# Substitutions in a minibinder against a clostridial Aha1-like domain

The target was a Clostridium protein annotated as containing an Activator of Hsp90 ATPase homologue 1/2-like C-terminal domain. The sequence used may represent just one domain of that protein.

Target sequence: MVYAKASALIEKQIEQVYEFVLNGENLKLWKHNIYNVKNTSGEPVDVGTVFSQEIRIPTGRIINADFKIIECEKNKKVAFEVLKGPYKPIGIYSLESIDNKTRVTFTMQEEVEMNEKTKAHIENVVNTIHGLKLYLEANK

Starting binder, a helical design of 63 residues: SLKKVRLAMKFFERYGVPPKDLKKERKKIRKNFKELAKEEGMENLITFEEFYKLLEKATEGAQ

The two are predicted to dock like this:
Amino acid sequence: MVYAKASALIEKQIEQVYEFVLNGENLKLWKHNIYNVKNTSGEPVDVGTVFSQEIRIPTGRIINADFKIIECEKNKKVAFEVLKGPYKPIGIYSLESIDNKTRVTFTMQEEVEMNEKTKAHIENVVNTIHGLKLYLEANK
Amino acid sequence: SLKKVRLAMKFFERYGVPPKDLKKERKKIRKNFKELAKEEGMENLITFEEFYKLLEKATEGAQ
Repeated sequence: MVYAKASALIEKQIEQVYEFVLNGENLKLWKHNIYNVKNTSGEPVDVGTVFSQEIRIPTGRIINADFKIIECEKNKKVAFEVLKGPYKPIGIYSLESIDNKTRVTFTMQEEVEMNEKTKAHIENVVNTIHGLKLYLEANK
Repeated sequence: SLKKVRLAMKFFERYGVPPKDLKKERKKIRKNFKELAKEEGMENLITFEEFYKLLEKATEGAQ
């Protein structure tokens, strides 16, 4: 098992943060490696909703990284599973209201034997949460 | 401005700096900033000091 997590304290109401992260199409607004992302299941977004996603990796190649919402609890949690290979990476946004701000903890985990390349990758992924903070706070 | 915020977002995407490393790895962050700013055409639009403050803001309150 390889996992990583990071948190950010965002000066936005928890309802705004929840709705923003629930809609996976919003990823392209704050993640720059997204080539394309769209909801292929329809609205409203709920458990079972699939987002078709293509990402650009450092070599310039475009790869598929579709993901499915596997758990959502209003204003508390959004979990998704990346539909890629036999190892299903799981991402979790956990939300907590603190003094009219929202703490978001982003956790990524993958059921593989420990390897440094995968660990470094998912650490980079979870630390993008700090970019989410900057994005949301810039759009007031 | 929004261009500067977007530069910081790309920085986190590429380098994924944990908050604890921000203070310890200042020289490495400066090197990576110079690389990214050059690549993005931002060399003359933002100083490292201004950029570093954005990173501090982005990680404020993090654990």

The site centered on a target helix bearing His130, Gly131, Leu134 and Tyr135, together with nearby Trp30, Lys31 and His32. The binder met it chiefly through helix 1, where Val5, Met9, Lys10, Phe12 and Glu13 made contact. Binder Pro19 in helix 2, Ala58 and Thr59 in helix 4, and the terminal Gln63 completed the interface.

All structures and binding effects described here were computed, not measured. Each trial altered the running best, initially the starting binder, and was compared with it.

## Trial 1: E13D and E60D

Together, E13D and E60D were predicted to be neutral. Binder Glu13 had packed against target Lys31 and His32 and hydrogen-bonded to the His32 backbone. The shorter Asp13 kept that bond, added one to the Asn33 backbone and formed a salt bridge with Lys31, suggesting that either acid could serve here. Binder position 60, in the terminal loop, only grazed target Leu9 and Lys133 in both forms. The starting binder remained the running best.

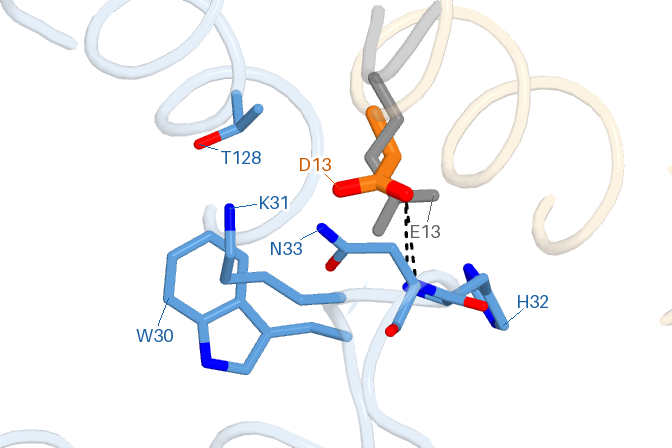
E13D beside target Lys31, His32 and Asn33, with the old side chain in gray, the new one in orange and target residues in blue. Here and below, any dashes link polar atoms that lie close in one sampled model; the text follows the consensus of the predictions, so the two can differ.

## Trial 2: E13L and V17M

The pairing of E13L with V17M was predicted to be strongly deleterious. Leu13 packed against target His32, Asn33 and Thr128, but could not make the glutamate's hydrogen bond. In the loop after helix 1, Met17 rested against target Asn127 and His130, which valine had only brushed. Binder Met9 lost its contact with His32. The damage could not be assigned to either substitution alone, and neither was kept.

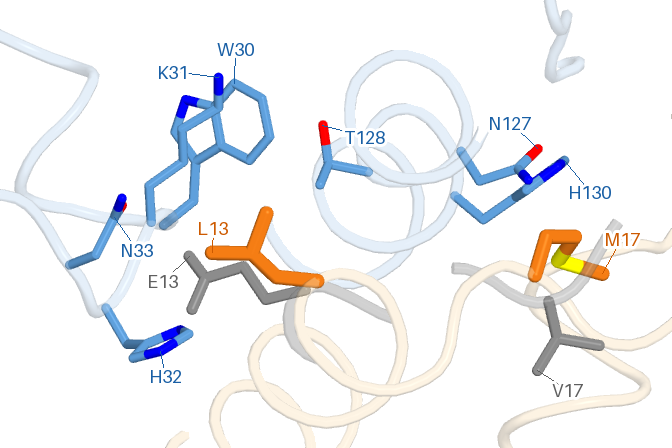
E13L and V17M with target His32, Asn33, Asn127, Thr128 and His130.

## Trial 3: R6Y and K57E

R6Y with K57E was predicted to be neutral. In helix 1, tyrosine made only the glancing contact with target His32 that arginine had made. In helix 4, Lys57 had lain at the fringe of target Lys133 and Glu137, and Glu57 grazed only Lys133. Such peripheral placement may explain the tolerance of these large chemical changes. The running best was unchanged.

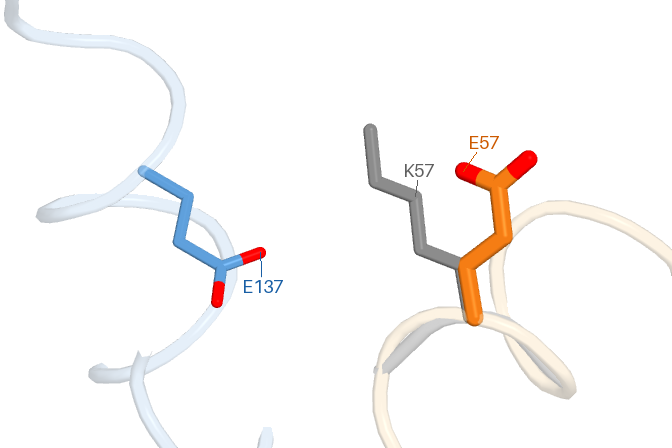
K57E near target Glu137.

## Trial 4: L54M and Q63N

A deleterious effect was predicted for L54M with Q63N. The flexible Met54 in helix 4 packed against target Leu134, which leucine had scarcely reached. However, Asn63 lacked the backbone hydrogen bond that Gln63 had made to target Ser7. Helix 1 also changed its contacts: binder Leu2 and Val5 met target Tyr135, Met9 left it, and Glu13 lost its bond to His32. These losses may have outweighed the new packing, and the pair was discarded.

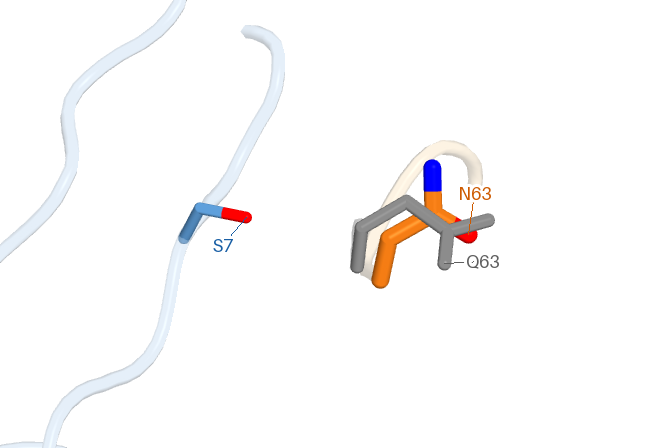
Q63N beside target Ser7.

## Trial 5: E13K

On its own, E13K was predicted to be strongly deleterious. Lys13 still packed against target His32 but lost the backbone hydrogen bond and the contact with Lys31. Binder Met9 also parted from His32, and Gln63 from Ser7. A positive amine is probably a poor match for a loop that presents a lysine and had been donating a hydrogen bond to a carboxylate. Glu13 was retained.

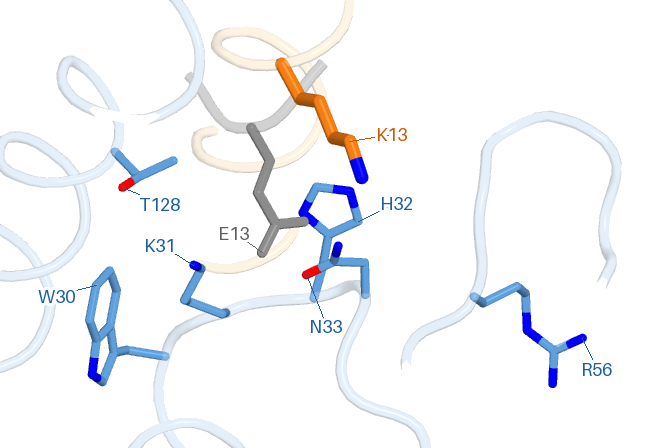
E13K among target Lys31, His32, Asn33 and Arg56.

## Trial 6: R6Q

R6Q was predicted to be beneficial. Both arginine and glutamine made only marginal contact with target His32, so the contacts did not explain the gain. This variant became the running best.

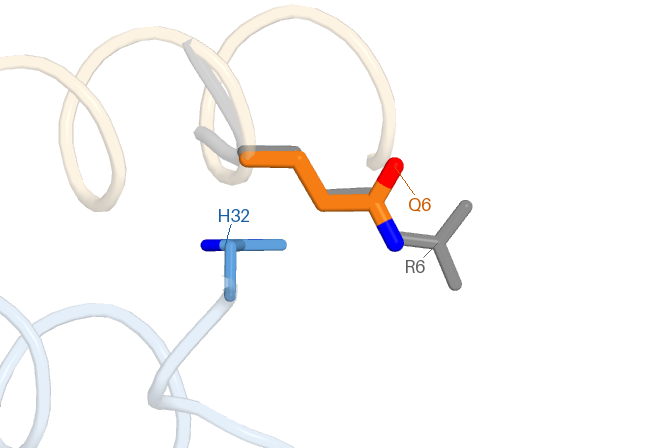
R6Q beside target His32.

## Trial 7: E13K and L54D

Combining E13K with L54D was predicted to be strongly deleterious. In the running best, Glu13 hydrogen-bonded to the backbones of target His32 and Asn33, while Leu54 lay at the edge of target Leu134. The variant could not be placed on the target with confidence, so its contacts were unknown. E13K had already been damaging alone, and any further cost of putting aspartate near a hydrophobic residue could not be separated out. Both were dropped.

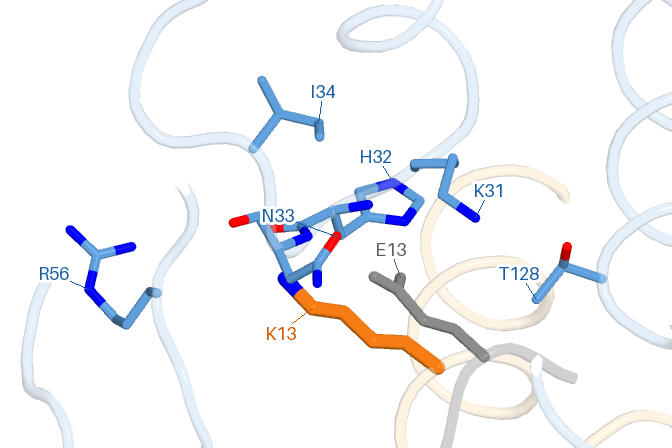
E13K laid onto the earlier design's pose, near target Lys31, His32, Asn33 and Arg56.

## Trial 8: A62M

For A62M, the predicted effect was strongly deleterious. Ala62, in the binder's terminal loop, had lightly touched target Ser7 and His130, whereas methionine packed against His130. Meanwhile, binder Met9 exchanged target His32 and Tyr135 for Thr128, and Glu13 lost Lys31. The added bulk may have shifted the binder enough to unseat helix 1. Alanine stayed.

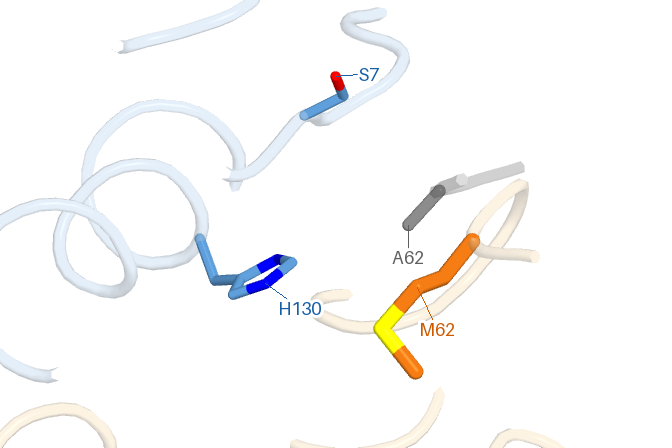
A62M with target Ser7 and His130.

## Trial 9: K57Y

K57Y was predicted to be deleterious. Where lysine had made little contact, tyrosine packed against target Lys133, Leu134 and Glu137 and hydrogen-bonded to Glu137. Yet binder Ala58 lost its packing on target His130, and Gln63 lost its bond to Ser7. The ring seemed to gain local contacts at the expense of those farther along the chain, and it was not carried forward.

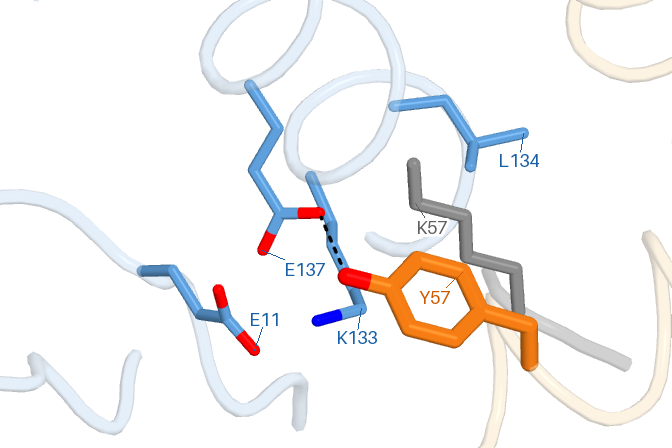
K57Y against target Lys133, Leu134 and Glu137.

## Trial 10: A58G

The substitution A58G was predicted to be beneficial. The methyl group of Ala58 had packed against target His130 and Leu134. Without it, the binder backbone at this position hydrogen-bonded to His130, and binder Phe12 and Lys57 both packed against Leu134. Glycine usually costs helix stability, but here it probably allowed a closer approach to the target helix. The design carrying R6Q and A58G became the running best.

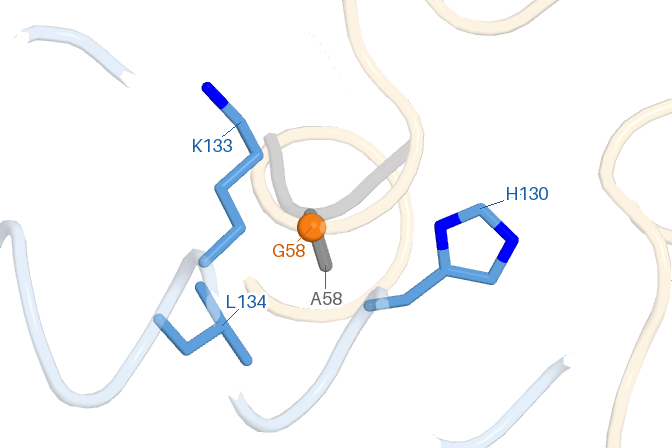
A58G facing target His130, Lys133 and Leu134.

## Trial 11: Q63R

Q63R was predicted to be neutral. Like glutamine, arginine packed against target Arg103 and kept the backbone hydrogen bond to Ser7. It also brought a positive charge close to Arg103, but with no evident net penalty, perhaps because a terminal residue is mobile and well solvated. The running best kept Gln63.

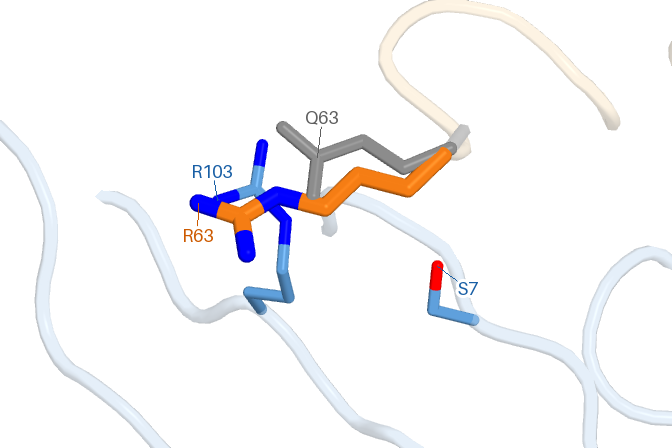
Q63R with target Ser7 and Arg103.

## Trial 12: G58W

The prediction for G58W was strongly deleterious. Gly58 had hydrogen-bonded to target His130 through its backbone, whereas the tryptophan variant yielded no reliable binding arrangement. Since glycine had been preferred even to alanine, an indole ring most likely could not fit between the helices. Gly58 was retained.

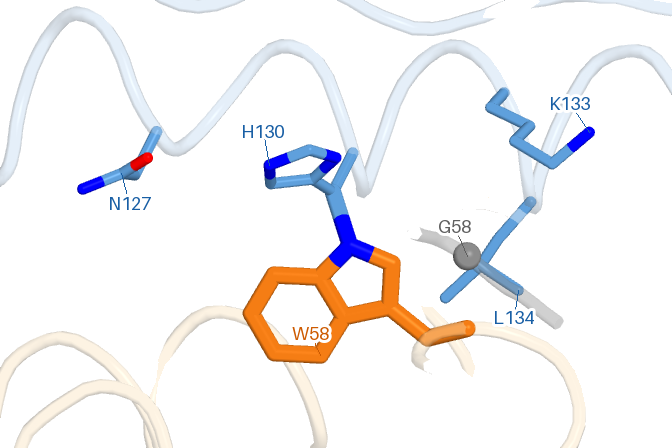
G58W near target Asn127, His130, Lys133 and Leu134.

## Trial 13: E13A

E13A was predicted to be deleterious. Glu13 had packed against target Lys31, His32 and Thr128 and hydrogen-bonded to His32 and Asn33. Alanine managed only a faint contact with Thr128. This suggested that position 13 needed enough length to reach the target loop, and the substitution was rejected.

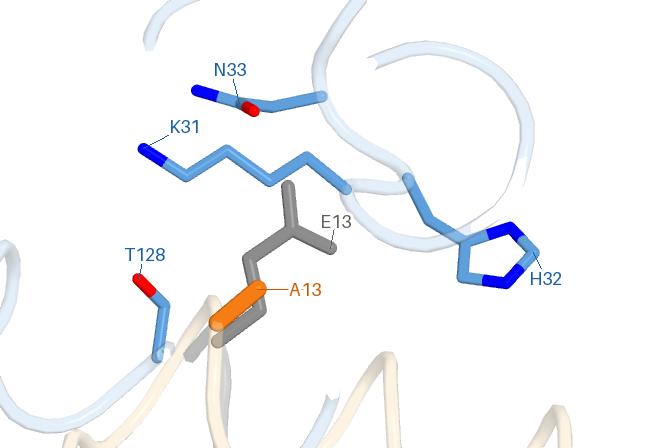
E13A with target Lys31, His32, Asn33 and Thr128.

## Trial 14: M9F and P18G

M9F together with P18G was predicted to be strongly deleterious. Met9 had lain among target Trp30, His32, Gly131 and Tyr135. Phe9 gave up Tyr135 and picked up Lys31 and Thr128, while binder Phe12 lost Leu134 and Glu13 lost its bond to the His32 backbone. In the loop, Gly18 lacked proline's slight contact with target Asn127. A rigid ring may have fitted worse than methionine, or glycine may have loosened the loop; the trial could not distinguish these. Neither was kept.

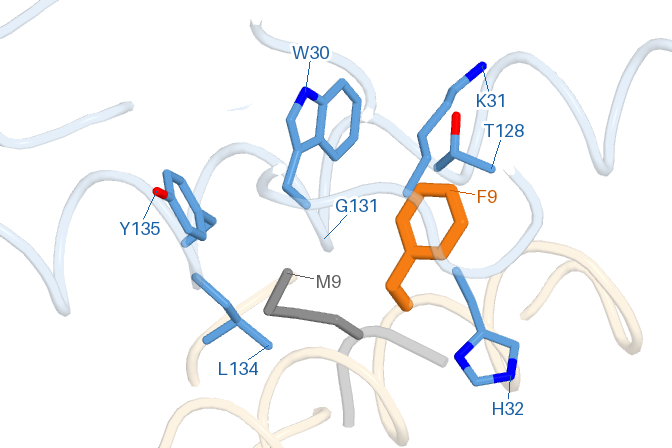
M9F among target Trp30, Lys31, His32, Thr128, Gly131 and Tyr135.

## Trial 15: F12M

A strongly deleterious effect was predicted for F12M. The Phe12 ring had spanned target His130 and Leu134, but methionine packed only against His130. Binder Gly16 also lost a backbone hydrogen bond to target Asn127. Hydrophobicity alone appeared insufficient here, with the ring's broad shape probably needed to cover both turns of the target helix. Phe12 stayed.

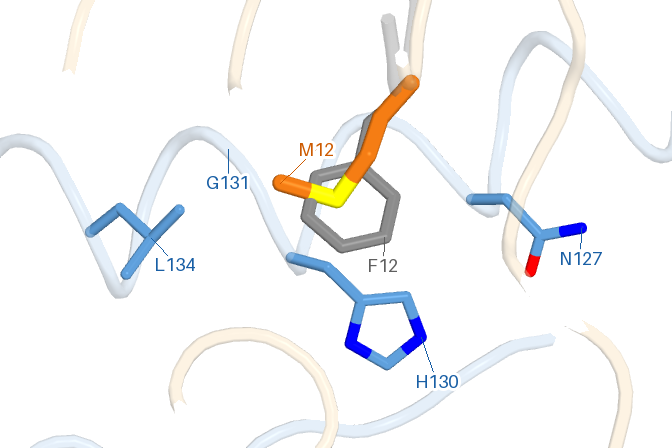
F12M facing target Asn127, His130, Gly131 and Leu134.

## Trial 16: L2F and E13L

L2F with E13L was predicted to be beneficial. Leu2 had made no consistent contact, whereas Phe2 packed against target Tyr135 and Ala138, extending the hydrophobic interface to the start of helix 1. Leu13 gave up the glutamate's hydrogen bonds but packed along target Lys31, His32 and Asn33. Binder Phe12 gained contact with Gly131, while Gly16 lost its bond to Asn127.

E13L had also appeared in the strongly deleterious pair of trial 2, with a different partner and in an earlier design. Leucine was therefore acceptable in the present setting, but neither substitution was tested alone, and the gain belonged to the pair. Both entered the running best.

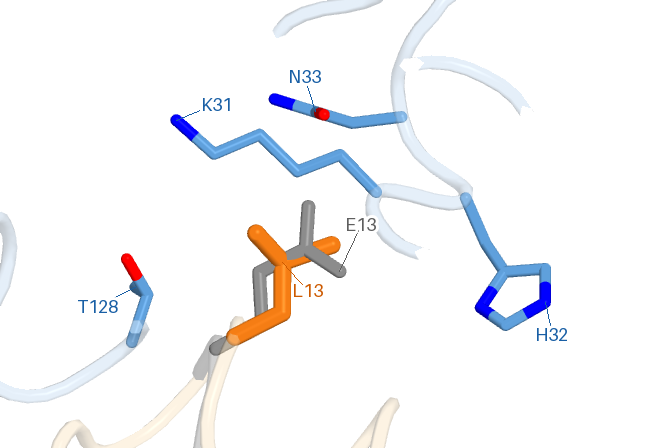
E13L with target Lys31, His32, Asn33 and Thr128.

## Trial 17: F12Y and P19M

F12Y and P19M were jointly predicted to be strongly deleterious. Tyr12 kept contact with target His130 and Gly131 but, like Met12 earlier, lost Leu134. Met19 packed against His130 as proline had, while neighboring binder Pro18 lost target Asn127. The added hydroxyl may have displaced the ring, or replacing proline may have altered the turn into helix 2. The pair was not adopted.

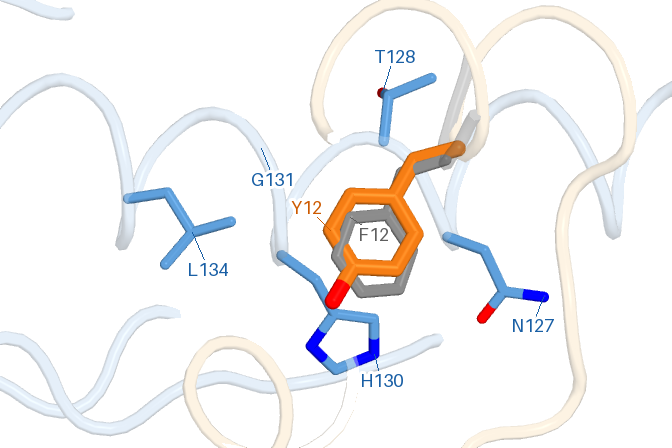
F12Y near target His130, Gly131 and Leu134.

## The final design

The overall best came from trial 16 and carried L2F, R6Q, E13L and A58G. It was predicted to bind far better than the starting design, and its interface was modelled with confidence.

Final sequence: SFKKVQLAMKFFLRYGVPPKDLKKERKKIRKNFKELAKEEGMENLITFEEFYKLLEKGTEGAQ

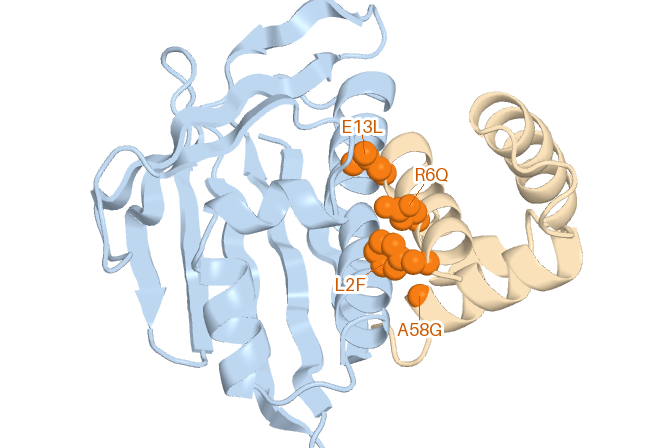
The final complex, with the target in pale blue, the binder in pale orange and side chains that differ from the start as orange spheres.

## What the target wants from a binder

The predictions favored a hydrophobic face on binder helix 1. Phe12 covered target His130, Gly131 and Leu134, the flexible Met9 lay among Trp30, His32, Gly131 and Tyr135, and Val5 met Leu134. Phe2 extended this face to Tyr135 and Ala138, although its support came only from a paired substitution. Position 13 appeared to need a side chain that reached the target's Lys31 to Asn33 loop: either an acid that hydrogen-bonded to it or, alongside Phe2, a leucine that packed against it. At the edge, glutamine was preferred to arginine at position 6.

On helix 4, the predictions favored glycine at position 58, with its backbone bonded to target His130. Binder Pro19 and Thr59 also packed against His130, and the tail made backbone hydrogen bonds from Gly61 to target Arg103 and from Gln63 to Ser7.

The predictions disfavored lysine or alanine at position 13, methionine at 12 or 62, tyrosine at 57 and tryptophan at 58. Phe9 and Tyr12 warranted caution, though each was seen only in a pair. In general, a larger side chain was a poor bargain when its new contacts came with the loss of established ones elsewhere.